# Nanobody variants against a Lactobacillus HicA family toxin

The nanobody covered a surface made up of a lysine-bearing helix, the loop and strand that follow it, a methionine-bearing loop and the acidic C-terminus of its target, a type II toxin-antitoxin system HicA family toxin from Lactobacillus.

Target sequence: MPMVQYIALDLVKRLKSLGFVEVNIVGDHHIYKNMVNGKRVSVPYCKRKDTLPVGTAHQILRIIKECEKE

Starting nanobody: QVQLVESGGGLVQPGGSLRLSCVASGFTYDPDYSYGMGWFRQAPGKEREGLSRIGLDDYGTTSYSDSVKGRFTISRDNAKNTVYLQMNSLKPEDTAVYYCARLGVSIVTDKAIWYWGQGTQVTVSS

Predicted starting complex, target first:
């Protein structure tokens, strides 16, 4: 199985398709909010093509999957 | 000229149902944007709150606020550029002006572009 890399841009694109909008940036943390269900997600990147730590990516994916089931 | 036009509001008794419609016209599609349409409401003295959204891509993913989940259903008819909000089990607390909204979010930047309808009044009262 190839090594899994999580690119910030890929996760941000999925958040945007679910209705998340960037509402703030604190340092390298980009804060996205879903304007219907109020959920918030922090995505750490300086450049959109940065890789994410696996644990951080899994936390973001959990929220994405919750929104996709609804 | 871009437009969102809501219809279907009115007066209904508690426990009743209404179906709102929103027709979108004049919008162009840019593949560098992700689009969704949805419903918000604002009661007197309260902030506008999000109720439901449906994506305009092929997946049409829906989402709901906790306040309306199970009672309200969003759907769309792409051939008519129309989204609907079916509102069941209406309560006096649902009394508000209901707004259709269209959100475009750039995939390549972080730009977000909002368009809003004029609103339609829904009143739930005995």

In the starting complex, CDR3 lay against target Lys13, Lys16, Val21 and Glu22, while CDR2 met Ser17, Leu18 and Gly19. Binder Phe40 and Trp114 rested on target Met35, and binder Thr62 and Lys69 engaged target Glu70. All structures and binding effects were computed, and none was measured. Numbering runs sequentially along each chain and follows no antibody scheme. Each candidate was built on, and compared with, the best design so far, termed the reference.

## 1. G36N

Binder Gly36, in CDR1, had no consistent target contact. With G36N, the candidate was a far poorer predicted binder. No reliable complex emerged; possibly this design could not accommodate a side chain there.

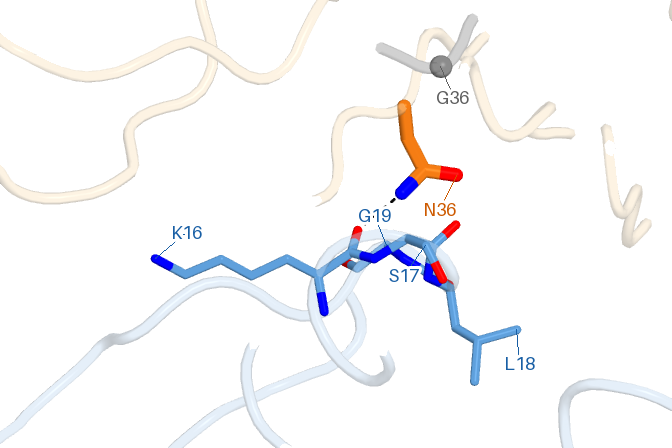
G36N is shown with the old residue in gray, the new side chain in orange, and target Lys16, Ser17, Leu18 and Gly19 in blue. Throughout, dashed lines are the polar contacts of just the one model drawn; a bond that most other predictions lack is treated as absent in the text.

## 2. V108Y

V108Y replaced a CDR3 valine that only grazed target Arg48. The candidate was superior by the score and became the reference. Tyr108 packed against target Leu9 and Lys13, and the backbone of binder Ile107 gained a hydrogen bond to target Lys16. The ring's longer reach toward the helix probably outweighed the accompanying loss of packing on target Val21 and Glu22.

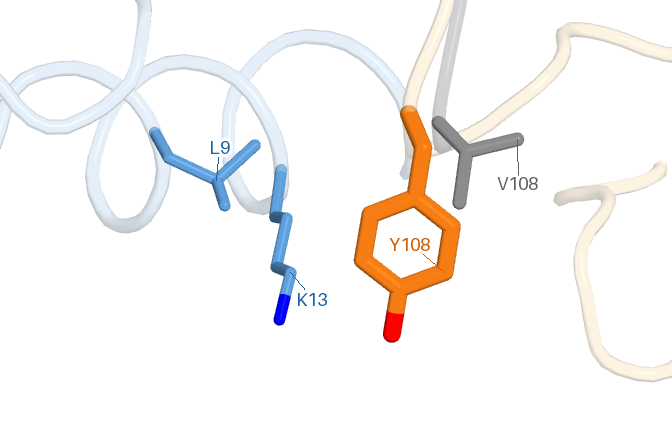
V108Y is shown with target Leu9 and Lys13.

## 3. V105T and S106D

These CDR3 mutations replaced Val105, which leaned on target Lys16, and Ser106, whose backbone hydrogen-bonded to it. Predicted binding was about the same, and the reference stayed. Both interactions survived, and binder Leu103 regained target Val21. Threonine resembles valine in shape, and a backbone bond need not depend on the side chain, which may explain the tolerance.

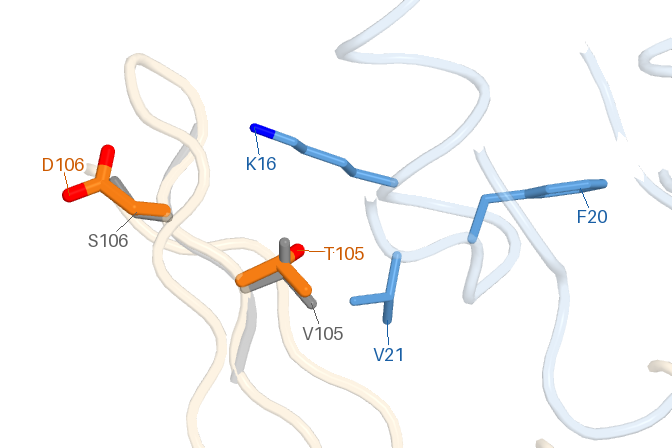
V105T and S106D are shown with target Lys16, Phe20 and Val21.

## 4. I107E and Y108I

Binder Ile107 packed on target Lys13 and bonded to Lys16 through its own backbone, while Tyr108 covered target Leu9 and Lys13. With I107E and Y108I, the candidate was far less likely to bind, by the model. Its placement was uncertain. Losing nonpolar packing along the helix was a plausible cause, but neither mutation could be blamed alone.

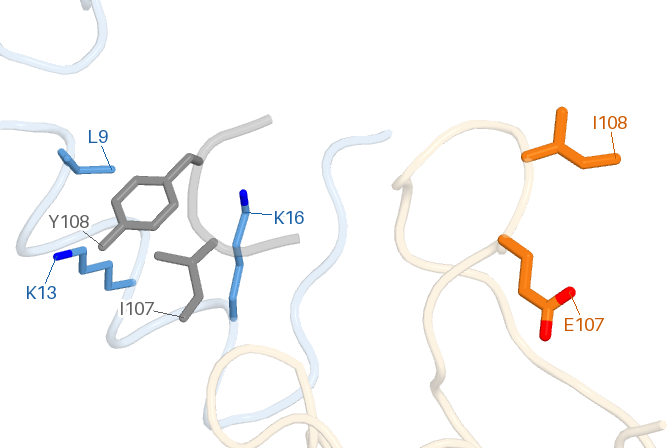
I107E and Y108I are laid onto the earlier design's pose beside target Leu9, Lys13 and Lys16.

## 5. V105T

V105T alone added a hydroxyl where binder Val105 touched target Lys16. The candidate was level with the reference by the score and was not kept. Thr105 preserved that contact. Binder Leu103 recovered target Val21 while Ile107 lost its backbone bond to target Lys16, changes that may have offset each other.

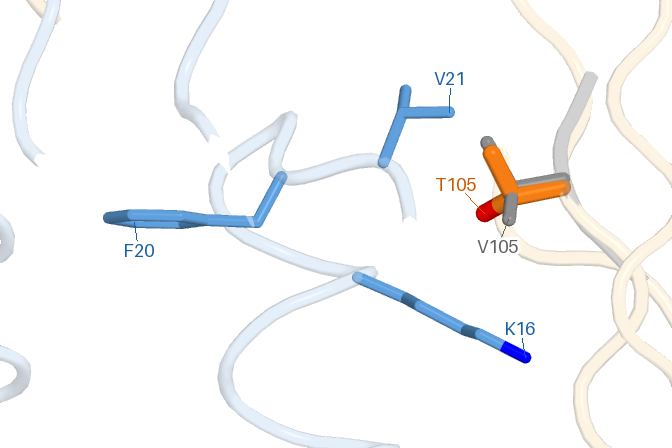
V105T is shown with target Lys16, Phe20 and Val21.

## 6. R53M

Binder Arg53, in CDR2, hydrogen-bonded to the backbone of target Ser17 and lay across Leu18 and Gly19. R53M was expected to hurt binding severely. The complex could not be modelled with confidence. Methionine is long but lacks a side-chain hydrogen-bond donor and a positive charge, both of which probably suited the carbonyls at the helix end.

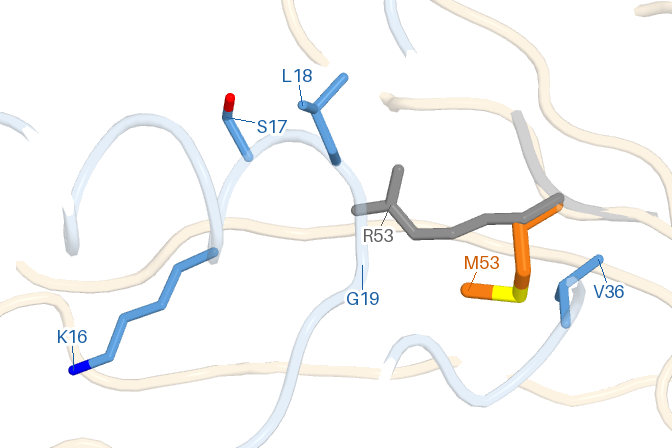
R53M is laid onto the earlier design's pose near target Ser17, Leu18, Gly19 and Val36.

## 7. R53E and I107W

R53E reversed the charge facing target Ser17 through Gly19, and I107W enlarged the residue touching target Lys13 and Lys16. The candidate was far inferior by the score. With no dependable binding geometry, the loss of arginine could not be separated from possible crowding by tryptophan.

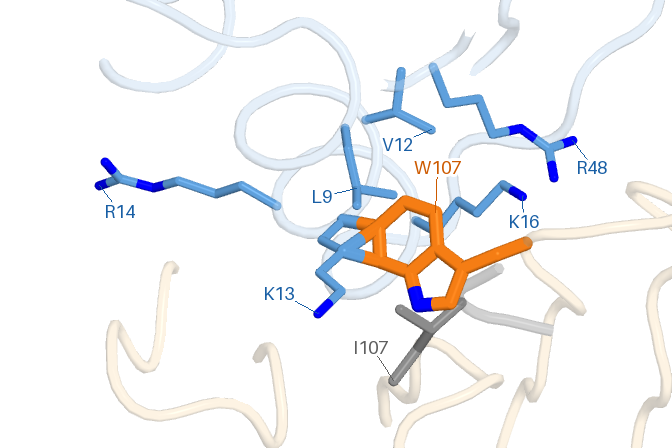
I107W is shown with target residues including Leu9, Lys13, Lys16 and Arg48.

## 8. S34I

Binder Ser34, in CDR1, made only glancing contact with target Lys16 and Ser17. S34I gave a better predicted binder, which became the reference. Ile34 packed against target Lys16, although binder Tyr108 lost its contact with target Lys13. A larger nonpolar side chain probably fitted the lysine's hydrocarbon stem better.

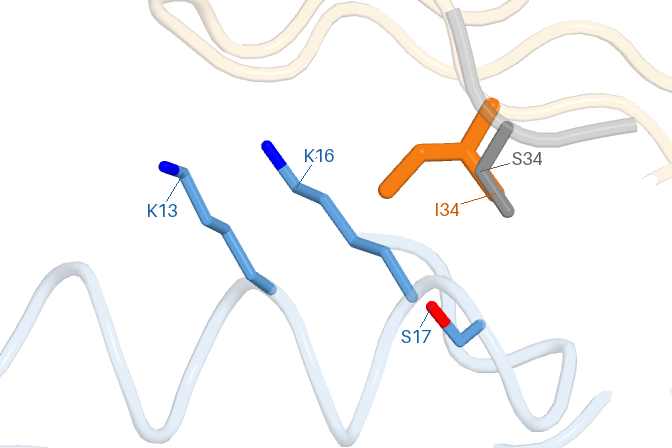
S34I is shown with target Lys13, Lys16 and Ser17.

## 9. G36N

G36N was now combined with binder Ile34 and Tyr108, in a reference whose Gly36 still lacked a steady partner. Predicted binding hardly changed, and the mutation was not retained. Asn36 hydrogen-bonded to the backbone of target Lys16. Elsewhere, packing was gained on target Lys13, Met35 and Val36 but lost on Gly19 and Leu9. The contrast with candidate 1 suggested that tolerance for asparagine depended on the surrounding interface.

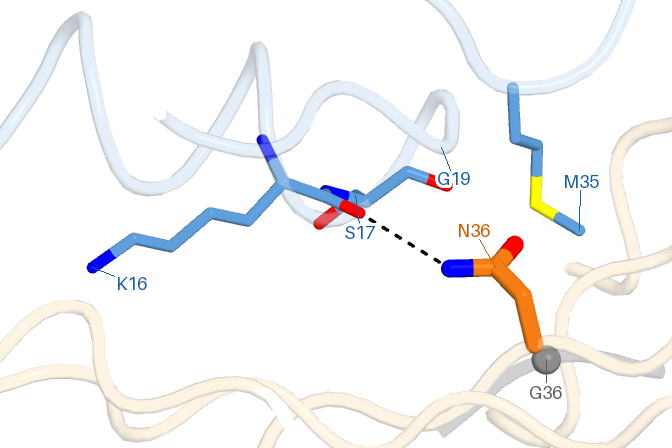
G36N is shown with target Lys16, Ser17, Gly19 and Met35.

## 10. V105T

In the Ile34-containing reference, V105T again replaced the valine resting on target Lys16. The candidate was about equally likely to bind, by the model, and the reference stood. Thr105 kept the contact and binder Leu103 regained target Val21, so the hydroxyl appeared to be tolerated without adding much.

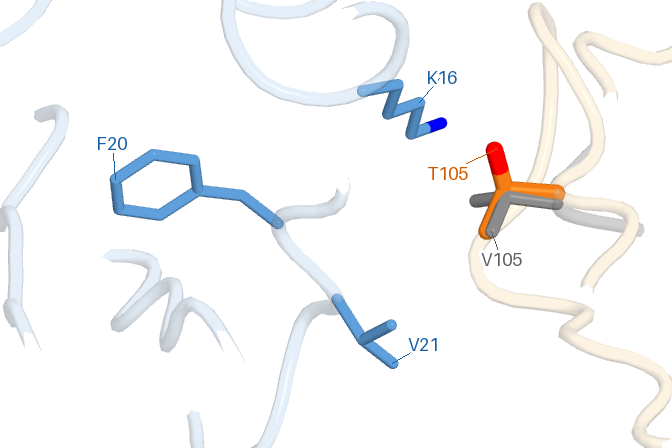
V105T is shown beside target Lys16, Phe20 and Val21.

## 11. G104D and V105T

G104D altered a CDR3 glycine with no persistent target contact, and V105T the adjacent valine on target Lys16. This candidate was expected to be a stronger binder, and both mutations were carried forward. Its contact changes matched those of candidate 10, with Asp104 finding no steady partner. That comparison pointed to G104D, at least alongside Thr105, but contacts did not explain the gain. Reduced loop flexibility or longer-range attraction to the target's lysines may have contributed.

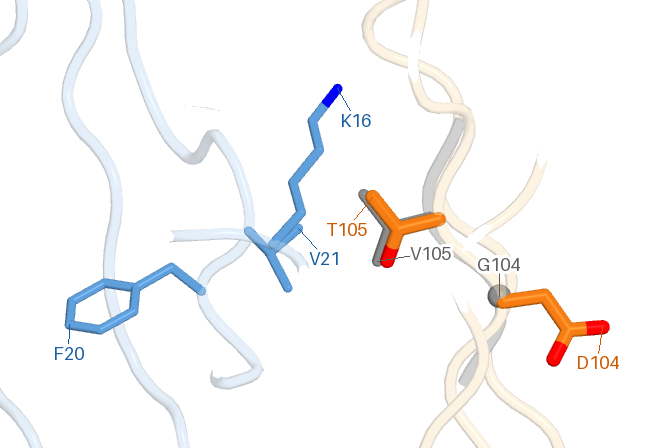
G104D and V105T are shown with target Lys16, Phe20 and Val21.

## 12. D110W

Binder Asp110, in CDR3, sat near the similarly charged target Glu22; in the starting design it had also formed a salt bridge with target Lys16. D110W produced a far poorer predicted binder. Trp110 made no lasting target contact. Any relief of repulsion was perhaps outweighed by added bulk or by the loss of negative charge near the lysine.

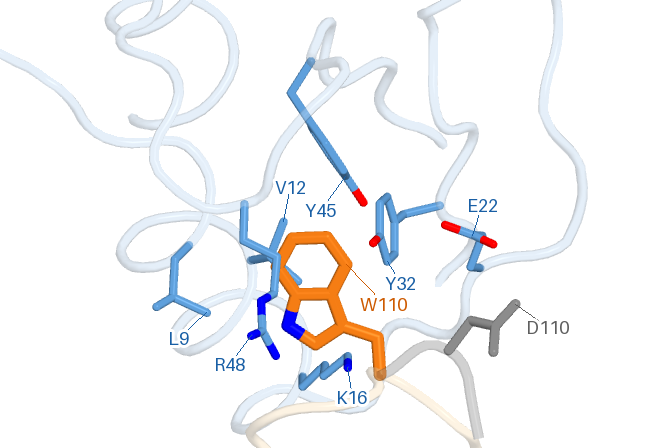
D110W is shown with target residues including Lys16, Glu22, Tyr32 and Tyr45.

## 13. Y108V and W114Y

Binder Tyr108 packed on target Leu9 and, in this reference, made a backbone hydrogen bond to target Arg48; binder Trp114 rested on target Met35. Together, Y108V and W114Y were expected to hurt greatly. No trustworthy pose was obtained. Both side chains shrank, probably weakening packing. Candidate 2 supported a cost for valine, but the share due to W114Y remained unknown.

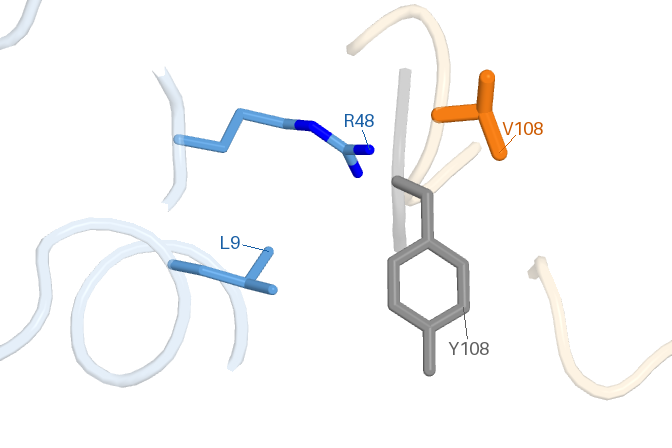
Y108V is shown with target Leu9 and Arg48.

## 14. D104E and I113T

D104E and I113T changed CDR3 residues that had no regular contact with the target. The candidate was comparable by the score and was not adopted. Neither new residue engaged the target. Glutamate may have served as aspartate did, although the pairing left this uncertain.

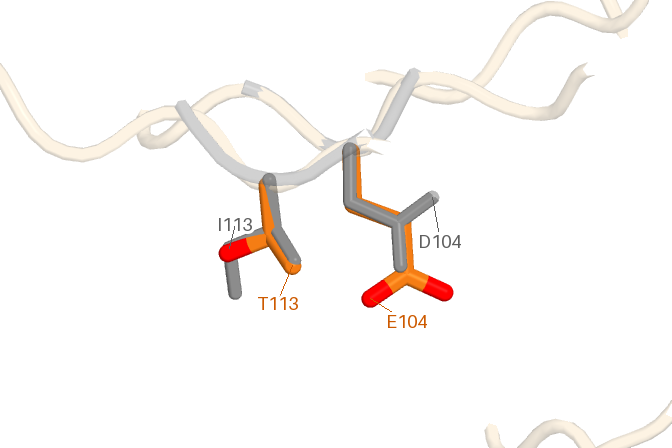
D104E and I113T are shown with no target residue close enough to be drawn.

## 15. R53E

R53E alone replaced the arginine that bonded to the backbone of target Ser17 and covered Leu18 and Gly19. The candidate was expected to be a much weaker binder. Glu53 lost the hydrogen bond and merely brushed target Leu18, Gly19, Asn34 and Val36. A carboxylate cannot donate a hydrogen bond and was probably ill suited to the helix-end carbonyls.

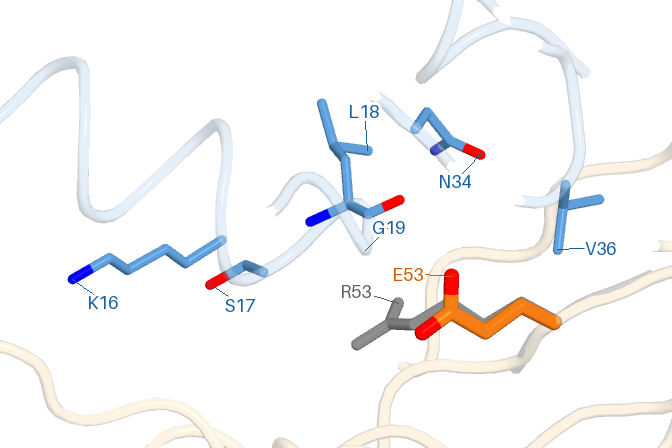
R53E is shown with target residues including Ser17, Leu18, Gly19, Asn34 and Val36.

## 16. R53K

R53K kept a positive charge where binder Arg53 met target Ser17, Leu18 and Gly19. The candidate was far inferior by the score. Lys53 reproduced both the hydrogen bond and the packing, so the contacts did not account for the decline. Arginine's flat guanidinium group may have offered a geometry that lysine, methionine and glutamate all lacked.

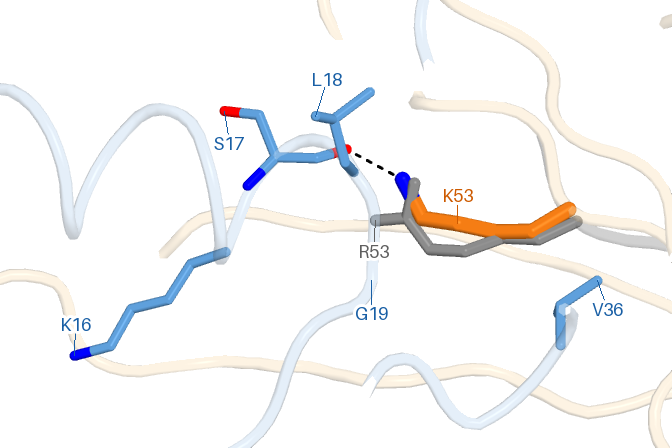
R53K is shown with target Lys16, Ser17, Leu18, Gly19 and Val36.

## Final design and target preferences

Candidate 11, carrying S34I, G104D, V105T and V108Y, was the best overall and a far better predicted binder than the starting nanobody.

Final sequence: QVQLVESGGGLVQPGGSLRLSCVASGFTYDPDYIYGMGWFRQAPGKEREGLSRIGLDDYGTTSYSDSVKGRFTISRDNAKNTVYLQMNSLKPEDTAVYYCARLDTSIYTDKAIWYWGQGTQVTVSS

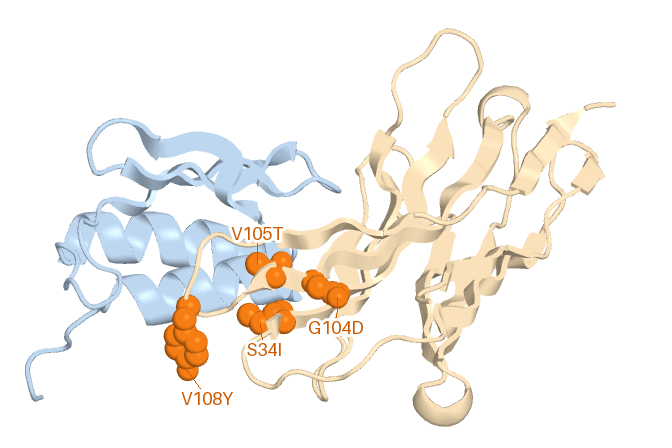
The whole final complex is shown with the target in pale blue, the binder in pale orange and side chains differing from the start as orange spheres.

The predictions favored a binder that surrounded target Lys16 with side-chain packing and with hydrogen bonds from the backbone of binder residues 106, 107 and 109. They preferred nonpolar isoleucine at binder position 34, aromatic tyrosine at 108 against target Leu9, and specifically arginine at 53 against the helix end. Valine and threonine served similarly at 105, and an acidic residue at 104 appeared useful without direct contact. The best design also kept binder Ile107 on target Lys13, Phe40 and Trp114 on target Met35, and Thr62, Tyr64 and Lys69 at target Glu70, although none of these was varied alone.

The predictions argued against replacing binder Arg53, even with lysine, against tryptophan at 110, and against the paired substitutions tried at 107 and 108 or at 108 and 114. They also favored leaving glycine at 36, where asparagine was at best neutral.